The binder covers a surface of the large ribosomal subunit protein uL24 that is made mostly of strands, with neighbouring loops and a little helix. Nonpolar side chains lie there among charged and polar ones.

Target sequence: MRIKTGDTVVVISGKDRGKKGKVTQVFPTEDRVVVDGVNKMVKHLRSTQRGQKGQRIEFHGPIHVSNVMVADPKSGKPTRVRFTEQGEGEDKKKIRVAIGSETELE

The binder is a nanobody, with binding loops CDR1, CDR2 and CDR3 on a supporting framework.

Starting sequence: QWQLVESGGGLVQAGGSLRLSCTASGFTFGLHILGWYRQTAGNEREWVAFIINPSNIYYADSVKGRFTISRDNAKNTVYLQMNSLKPEDTAVYYCAAYDMLTDDSSWGQGTPVTVSS

Modelled complex:
């Protein structure tokens, strides 16, 4: 998955289109992410015990990665991401790069 | 096709601790809100603790400060660490999983906990 926890992304489709937020969770096997401020959902926990109040659980539901793009660190606009390798031998590592600005991502 | 299996219950003296575990088979937890309910004799089930992620956790007032819920998606397991147990914590404890995409619920068969005075 090209998107990592901590990335800033822009929603590019659906009801939250145009929103920008930080990725708080990734689900690589399901191709889904959770983005702060995006896809707010509510689950109500029933209370059947005397004296226990019902509880509303508020959370940001997972969205498919096709609905978001990484925000370019320089421009803040949606960007595609590619991988490149840096270093040699044991120090070789993958680096993510924003295609538009060619800026390295963490 | 899928199951939740609780373990770790038993008999413990007041003030003691137990760690409950719940492992899923037939599905993977990833996209689930996970939690624990309990049921005392003659009463309906009450919610105890729920976890969406490490920063979004809910506890019933009666257990706050004593119980800790956590999840390990790599082991497909949710835990309930129960400290400072009281006789009123005696119950059958049930694991629950709510699918965030489908809003379907899954329940375990329960693990009994008895806290003696």
């Amino acid at each position: 998955m090209r998107i990592k926890t901590g990335d800033t992304v822009v929603v590019i489709s659906g009801k939250d289109r145009g929103k920008k937020g930080k990725v708080t969770q990734v689900f690589p096997t399901e191709d889904r992410v959770v983005v702060d401020g995006v896809n707010k959902m509510v689950k109500h926990l029933r209370s059947t015990q005397r004296g226990q109040k019902g509880q509303r659980i508020e959370f940001h539901g997972p969205i498919h990665v096709s609905n978001v793009m990484v925000a370019d660190p320089k421009s803040g606009k949606p960007t595609r991401v590619r991988f490149t390798e840096q270093g040699e031998g044991e120090d070789k590592k993958k680096i993510r790069v924003a295609i538009g600005s060619e800026t390295e991502l963490e | 096709q899928w199951q939740l299996v609780e373990s770790g219950g038993g008999l413990v003296q007041a003030g003691g601790s137990l760690r409950l575990s719940c492992t899923a088979s037939g599905f993977t937890f990833g996209l689930h809100i996970l939690g624990w309910y309990r049921q005392t004799a003659g009463n309906e089930r009450e919610w105890v603790a729920f976890i969406i992620n490490p920063s979004n956790i809910y506890y019933a007032d009666s257990v706050k400060g004593r119980f800790t819920i956590s999840r390990d998606n790599a082991k497909n397991t949710v835990y309930l660490q129960m400290n400072s147990l009281k006789p009123e914590d005696t119950a059958v404890y049930y694991c629950a999983a709510y699918d965030m995409l489908t809003d379907d619920s899954s329940w375990g068969q329960g693990t009994p906990v008895t806290v003696s005075s």

Numbering runs sequentially along each chain, not by an antibody scheme. Each trial changes the current lead, the best binder so far, and is compared with it. Every structure and outcome here is computed, and none is measured.

## Trial 1

What does Y58→K in CDR2 do?

Prediction: It is predicted to impair binding. Y58 lies against target Q55 and I57 and hydrogen-bonds to the backbone of target E58. With lysine in this sequence, no reliable binding arrangement emerges, so the tyrosine stays.

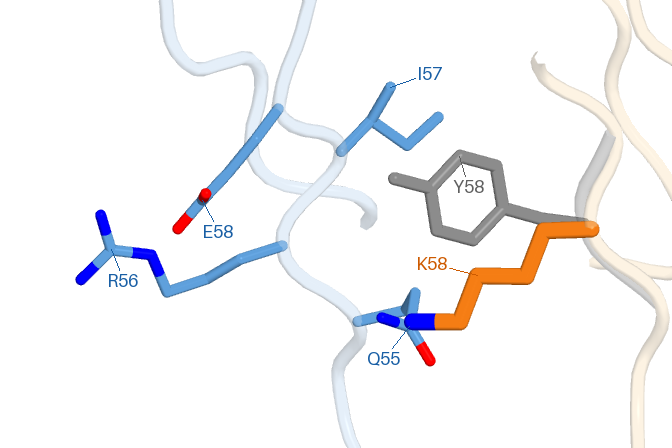
Y58→K is overlaid on the earlier pose, with the old side chain gray, the new one orange and target Q55, R56, I57 and E58 blue. Here and below, any dashes link polar atoms that lie close in one sampled model; the text follows the consensus of the predictions, so the two can differ.

## Trial 2

How does M100→W in CDR3 fare?

Prediction: It underperforms in silico. Methionine rests on target F59 and P62, whereas the variant cannot be placed with confidence. A rigid, bulky ring may fit this nonpolar patch less well.

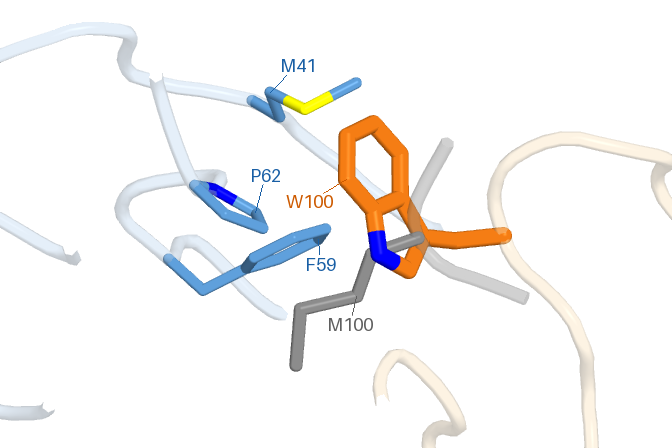
M100→W is shown with target M41, F59 and P62.

## Trial 3

What follows from D103→P/S105→T in CDR3?

Prediction: Modelled binding is about the same. Position 103 has no stable contact either way. Threonine loses serine's faint touch on target K43, while binder D99 gains a backbone hydrogen bond to that lysine. Neither change is kept.

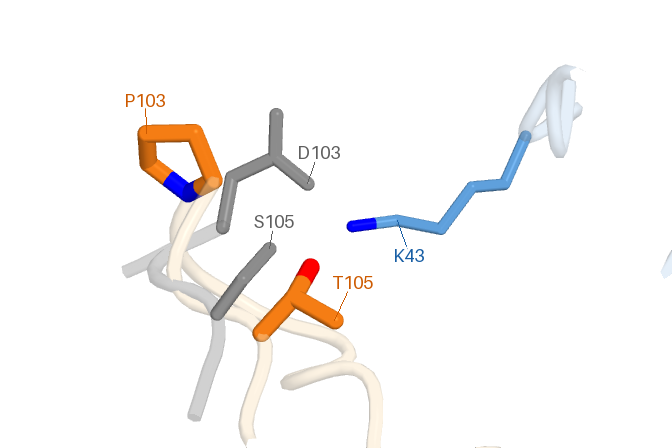
D103→P/S105→T is shown with target K43.

## Trial 4

How does Y58→Q compare?

Prediction: It is a predicted loss. Glutamine can form hydrogen bonds, but no dependable pose shows it replacing tyrosine's contacts with target Q55, I57 and E58.

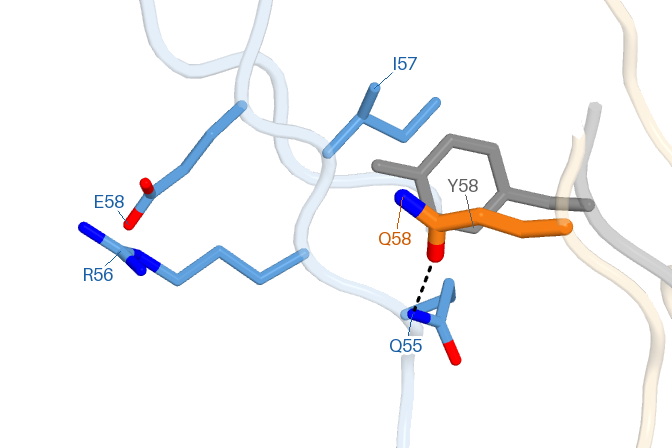
Y58→Q appears beside target Q55, R56, I57 and E58.

## Trial 5

What is the effect of G30→A in CDR1?

Prediction: It is predicted to improve binding. Glycine only grazes target F27, while alanine packs against it, probably because the added methyl group reaches the aromatic ring. This variant becomes the current lead.

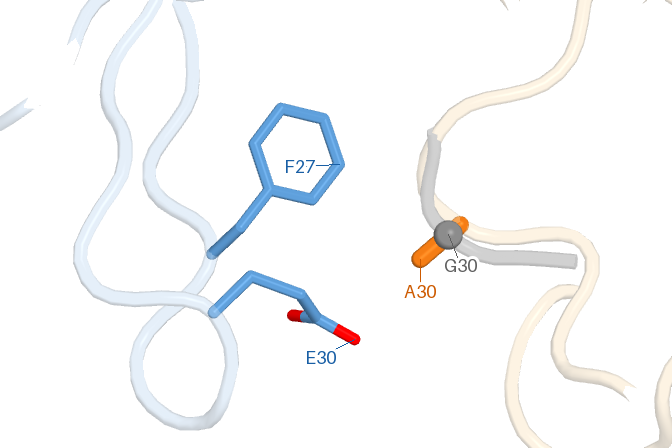
G30→A is shown with target F27 and E30.

## Trial 6

What happens with I52→M in CDR2?

Prediction: The variant underperforms in silico. Isoleucine touches target I57 and F59, and methionine keeps only F59. Binder N56 also loses its hydrogen bond to the target E58 backbone, suggesting that the longer side chain disturbs the loop's fit.

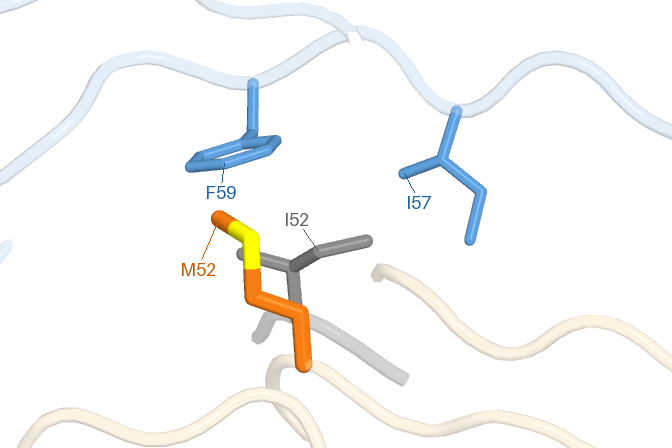
I52→M appears with target I57 and F59.

## Trial 7

How does A30→G/L31→D in CDR1 fare?

Prediction: The pair brings a large predicted loss. A30 contacts target F27, and L31 contacts target F27, E30 and P62. Without these nonpolar side chains no convincing complex forms, though this trial cannot apportion the blame.

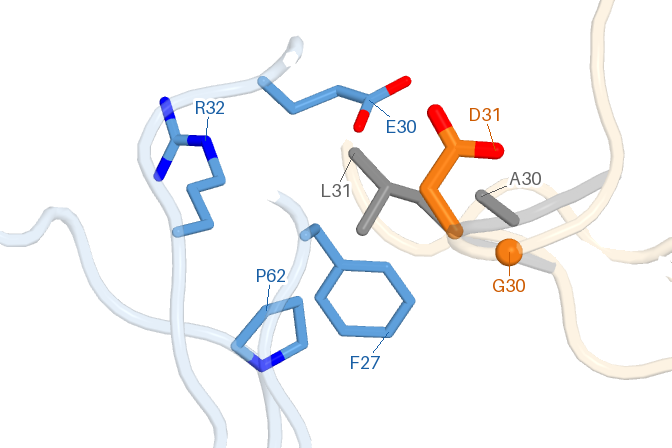
A30→G/L31→D is overlaid on the earlier pose beside target F27, E30, R32 and P62.

## Trial 8

What does M100→D do?

Prediction: It is predicted to impair binding severely. Methionine's packing on target F59 and P62 gives way to an uncertain pose. A short, charged side chain is probably costly to bury against those rings.

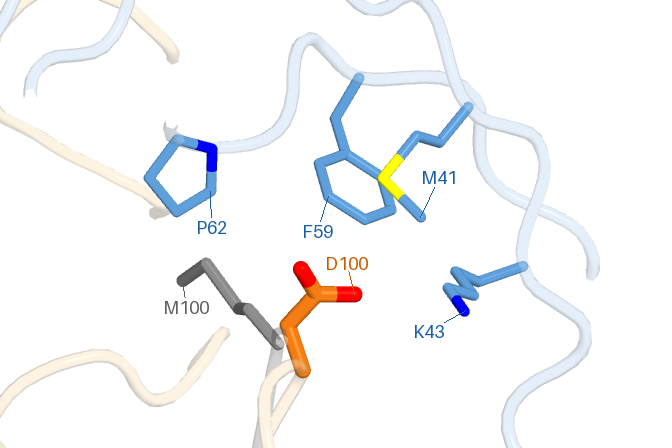
M100→D is shown with target M41, K43, F59 and P62.

## Trial 9

What comes of L101→D in CDR3?

Prediction: The result is a predicted loss. Leucine lies against target R32, and aspartate forms a salt bridge with it instead. Charge pairs compete with water, so this one may not repay the lost packing.

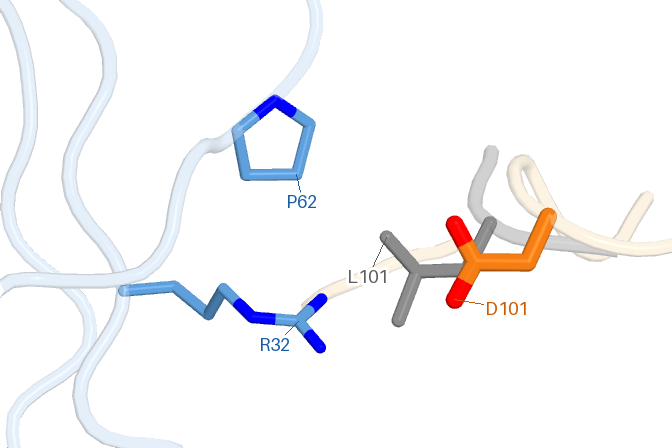
L101→D appears beside target R32 and P62.

## Trial 10

How does L31→Y compare with the current lead?

Prediction: It underperforms in silico. Tyrosine keeps target F27 but loses target E30 and P62, which binder L101 now touches. The ring may be too large for leucine's niche.

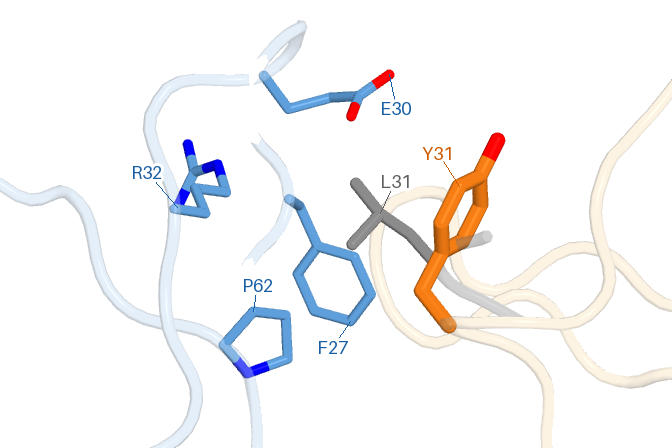
L31→Y is shown with target F27, E30, R32 and P62.

## Trial 11

What happens with I33→H/Y58→M, spanning CDR1 and CDR2?

Prediction: Together they are predicted to impair binding. I33 ordinarily meets target F59, and Y58 meets target Q55, I57 and E58. The variant has no trustworthy pose, and the two effects cannot be separated.

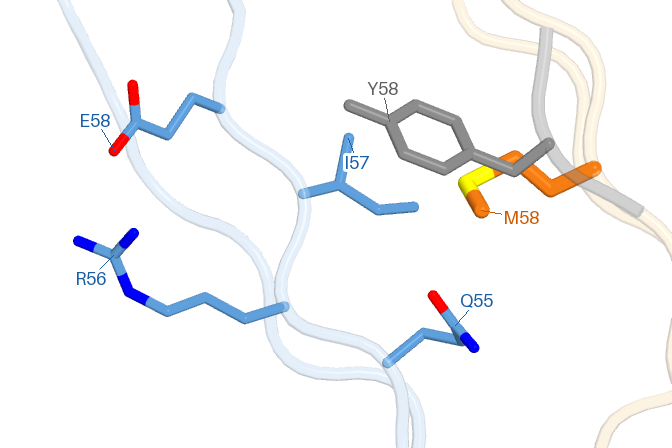
Y58→M is shown with target Q55, R56, I57 and E58.

## Trial 12

What is the effect of L101→I?

Prediction: It roughly ties with the current lead in silico. Both side chains rest on target R32, consistent with their similar size and nonpolar character. Leucine stays.

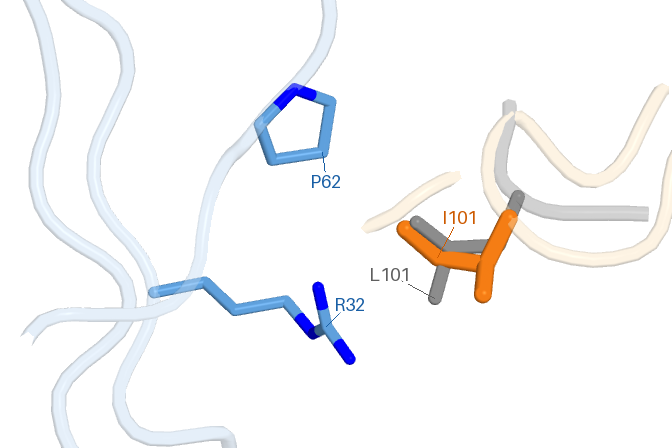
L101→I appears with target R32 and P62.

## Trial 13

How does L31→E/M100→D fare?

Prediction: It underperforms by a wide margin in silico. Acids replace both side chains that contact target P62, and the binder's placement becomes uncertain. M100→D is very damaging alone, so the share due to L31→E is unknown.

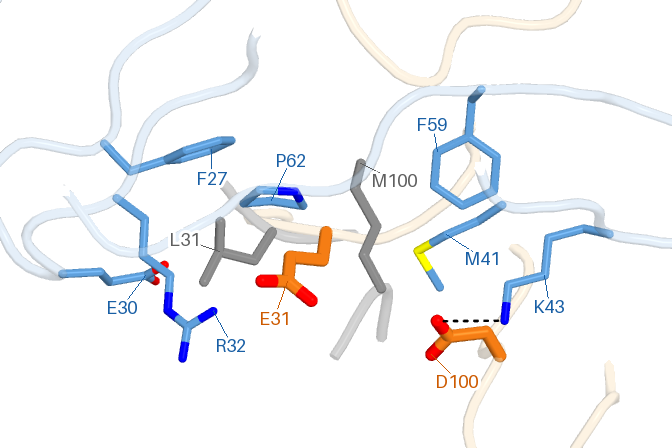
L31→E/M100→D is shown with target residues including F27, E30, F59 and P62.

## Trial 14

What follows from L31→V/Y58→D?

Prediction: A large predicted loss follows. Valine shortens the side chain facing target F27, E30 and P62, while aspartate brings negative charge near target I57 and E58. Either could matter, and no reliable pose distinguishes them.

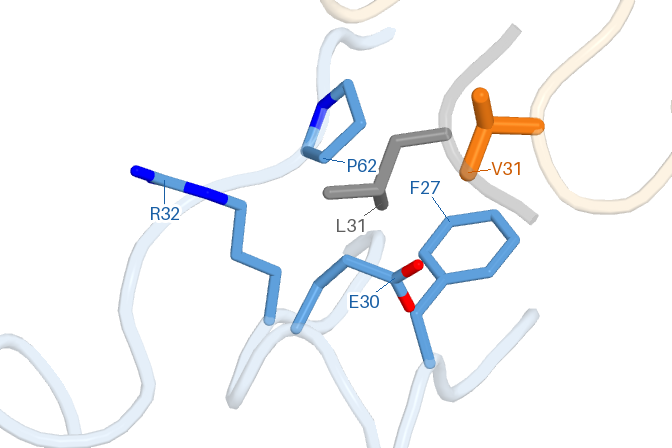
L31→V appears beside target F27, E30, R32 and P62.

## Trial 15

What does L31→F do?

Prediction: It is predicted to impair binding. Phenylalanine retains leucine's partners and adds target R32, but binder A30 loses target F27. The larger ring seems to gain its contact at a useful neighbour's expense.

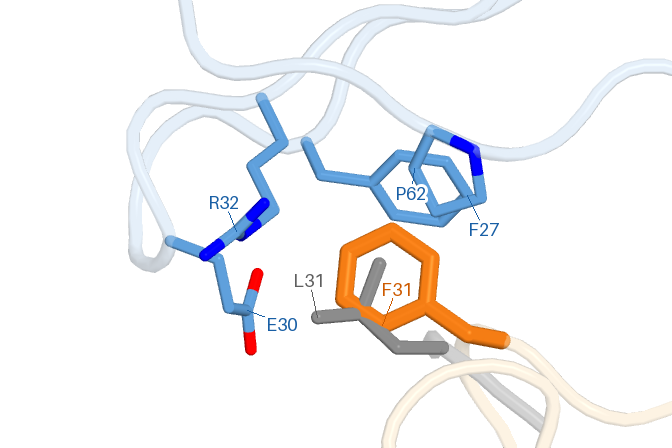
L31→F is shown with target F27, E30, R32 and P62.

## Trial 16

How does L31→D fare alone?

Prediction: The predicted loss is large. Even with A30 present, the binder finds no convincing position. Aspartate probably suits target F27 and P62 poorly and may be repelled by target E30.

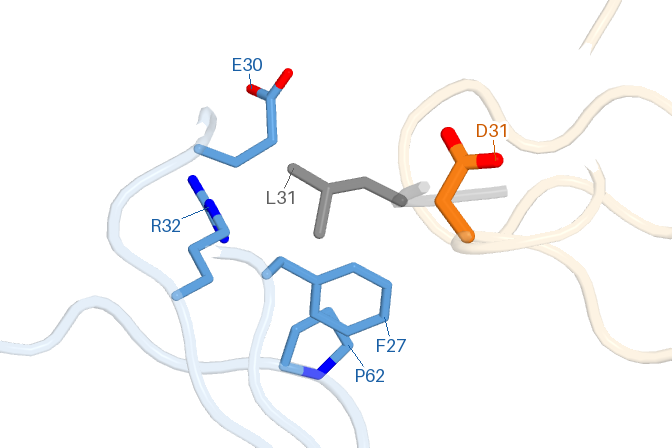
L31→D appears with target F27, E30, R32 and P62.

## Trial 17

What does Y58→K do in the current lead?

Prediction: It outperforms in silico and is carried forward. Lysine keeps target I57, gives up packing on target Q55 and hydrogen-bonds to the backbone of target R56 instead of E58.

The pose shifts. Binder I33 gains target L45, and framework Y37 and R45 reach target S47. Binder E44, W47 and Y98 lose target T48, L45 and K43, respectively.

Only A30 distinguishes this variant from that of trial 1, so a change's effect can depend on the rest of the sequence. The contacts do not explain the reversal.

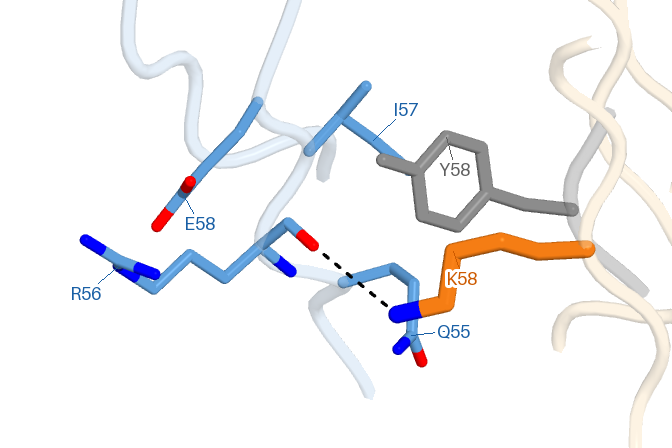
Y58→K is shown with target Q55, R56, I57 and E58.

## Trial 18

What comes of I52→V/D99→G, spanning CDR2 and CDR3?

Prediction: The pair gives a predicted gain and is kept. Valine holds target F59 but releases target I57, and glycine preserves the backbone hydrogen bond to target K43. Binder T28 gains target E30, while binder R45 leaves target S47. These contacts offer no clear cause, and neither change can be credited alone.

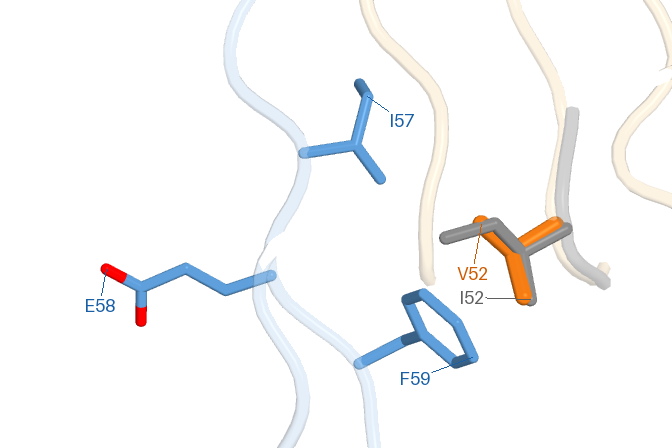
I52→V appears beside target I57, E58 and F59.

## What the target wants

The best design overall carries G30→A/I52→V/Y58→K/D99→G. It far outperforms the start in silico, with a confidently modelled interface.

Final sequence: QWQLVESGGGLVQAGGSLRLSCTASGFTFALHILGWYRQTAGNEREWVAFIVNPSNIKYADSVKGRFTISRDNAKNTVYLQMNSLKPEDTAVYYCAAYGMLTDDSSWGQGTPVTVSS

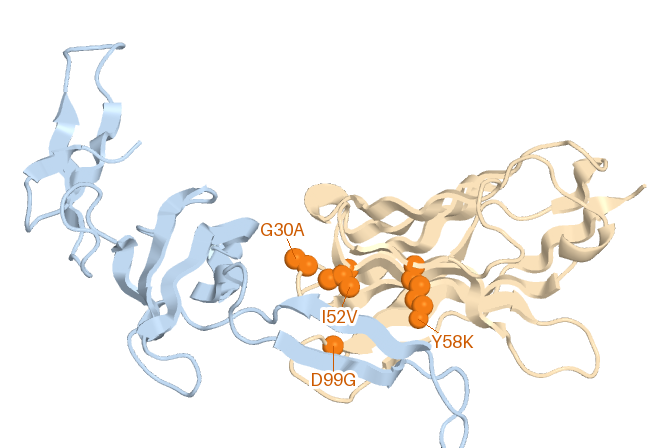
The whole final complex shows the target in pale blue and the binder in pale orange, with side chains that differ from the start as orange spheres.

The predictions favor nonpolar side chains of moderate size at the heart of the interface. Binder A30 and L31 cover target F27, with L31 also reaching target E30 and P62. Binder I33, V52 and M100 gather around target F59, and binder F50 lies on target L45, Q55 and I57. Leucine or isoleucine at binder position 101 suits target R32.

Polar contacts accompany this packing in the final model. Binder N56 and K58 hydrogen-bond to the target backbone at E58 and R56, respectively. Target K43 has backbone hydrogen bonds with binder G99 and T102 and a salt bridge with binder D103. Lysine at 58 is favored only with A30 present, and V52 and G99 are supported only as a pair.

The predictions argue most strongly against aspartate at binder positions 31 and 100. They also disfavor the aromatic rings tried there, methionine at 52, glutamine at 58 and aspartate at 101. On this surface, they favor a close fit over extra bulk or a salt bridge gained at the cost of packing.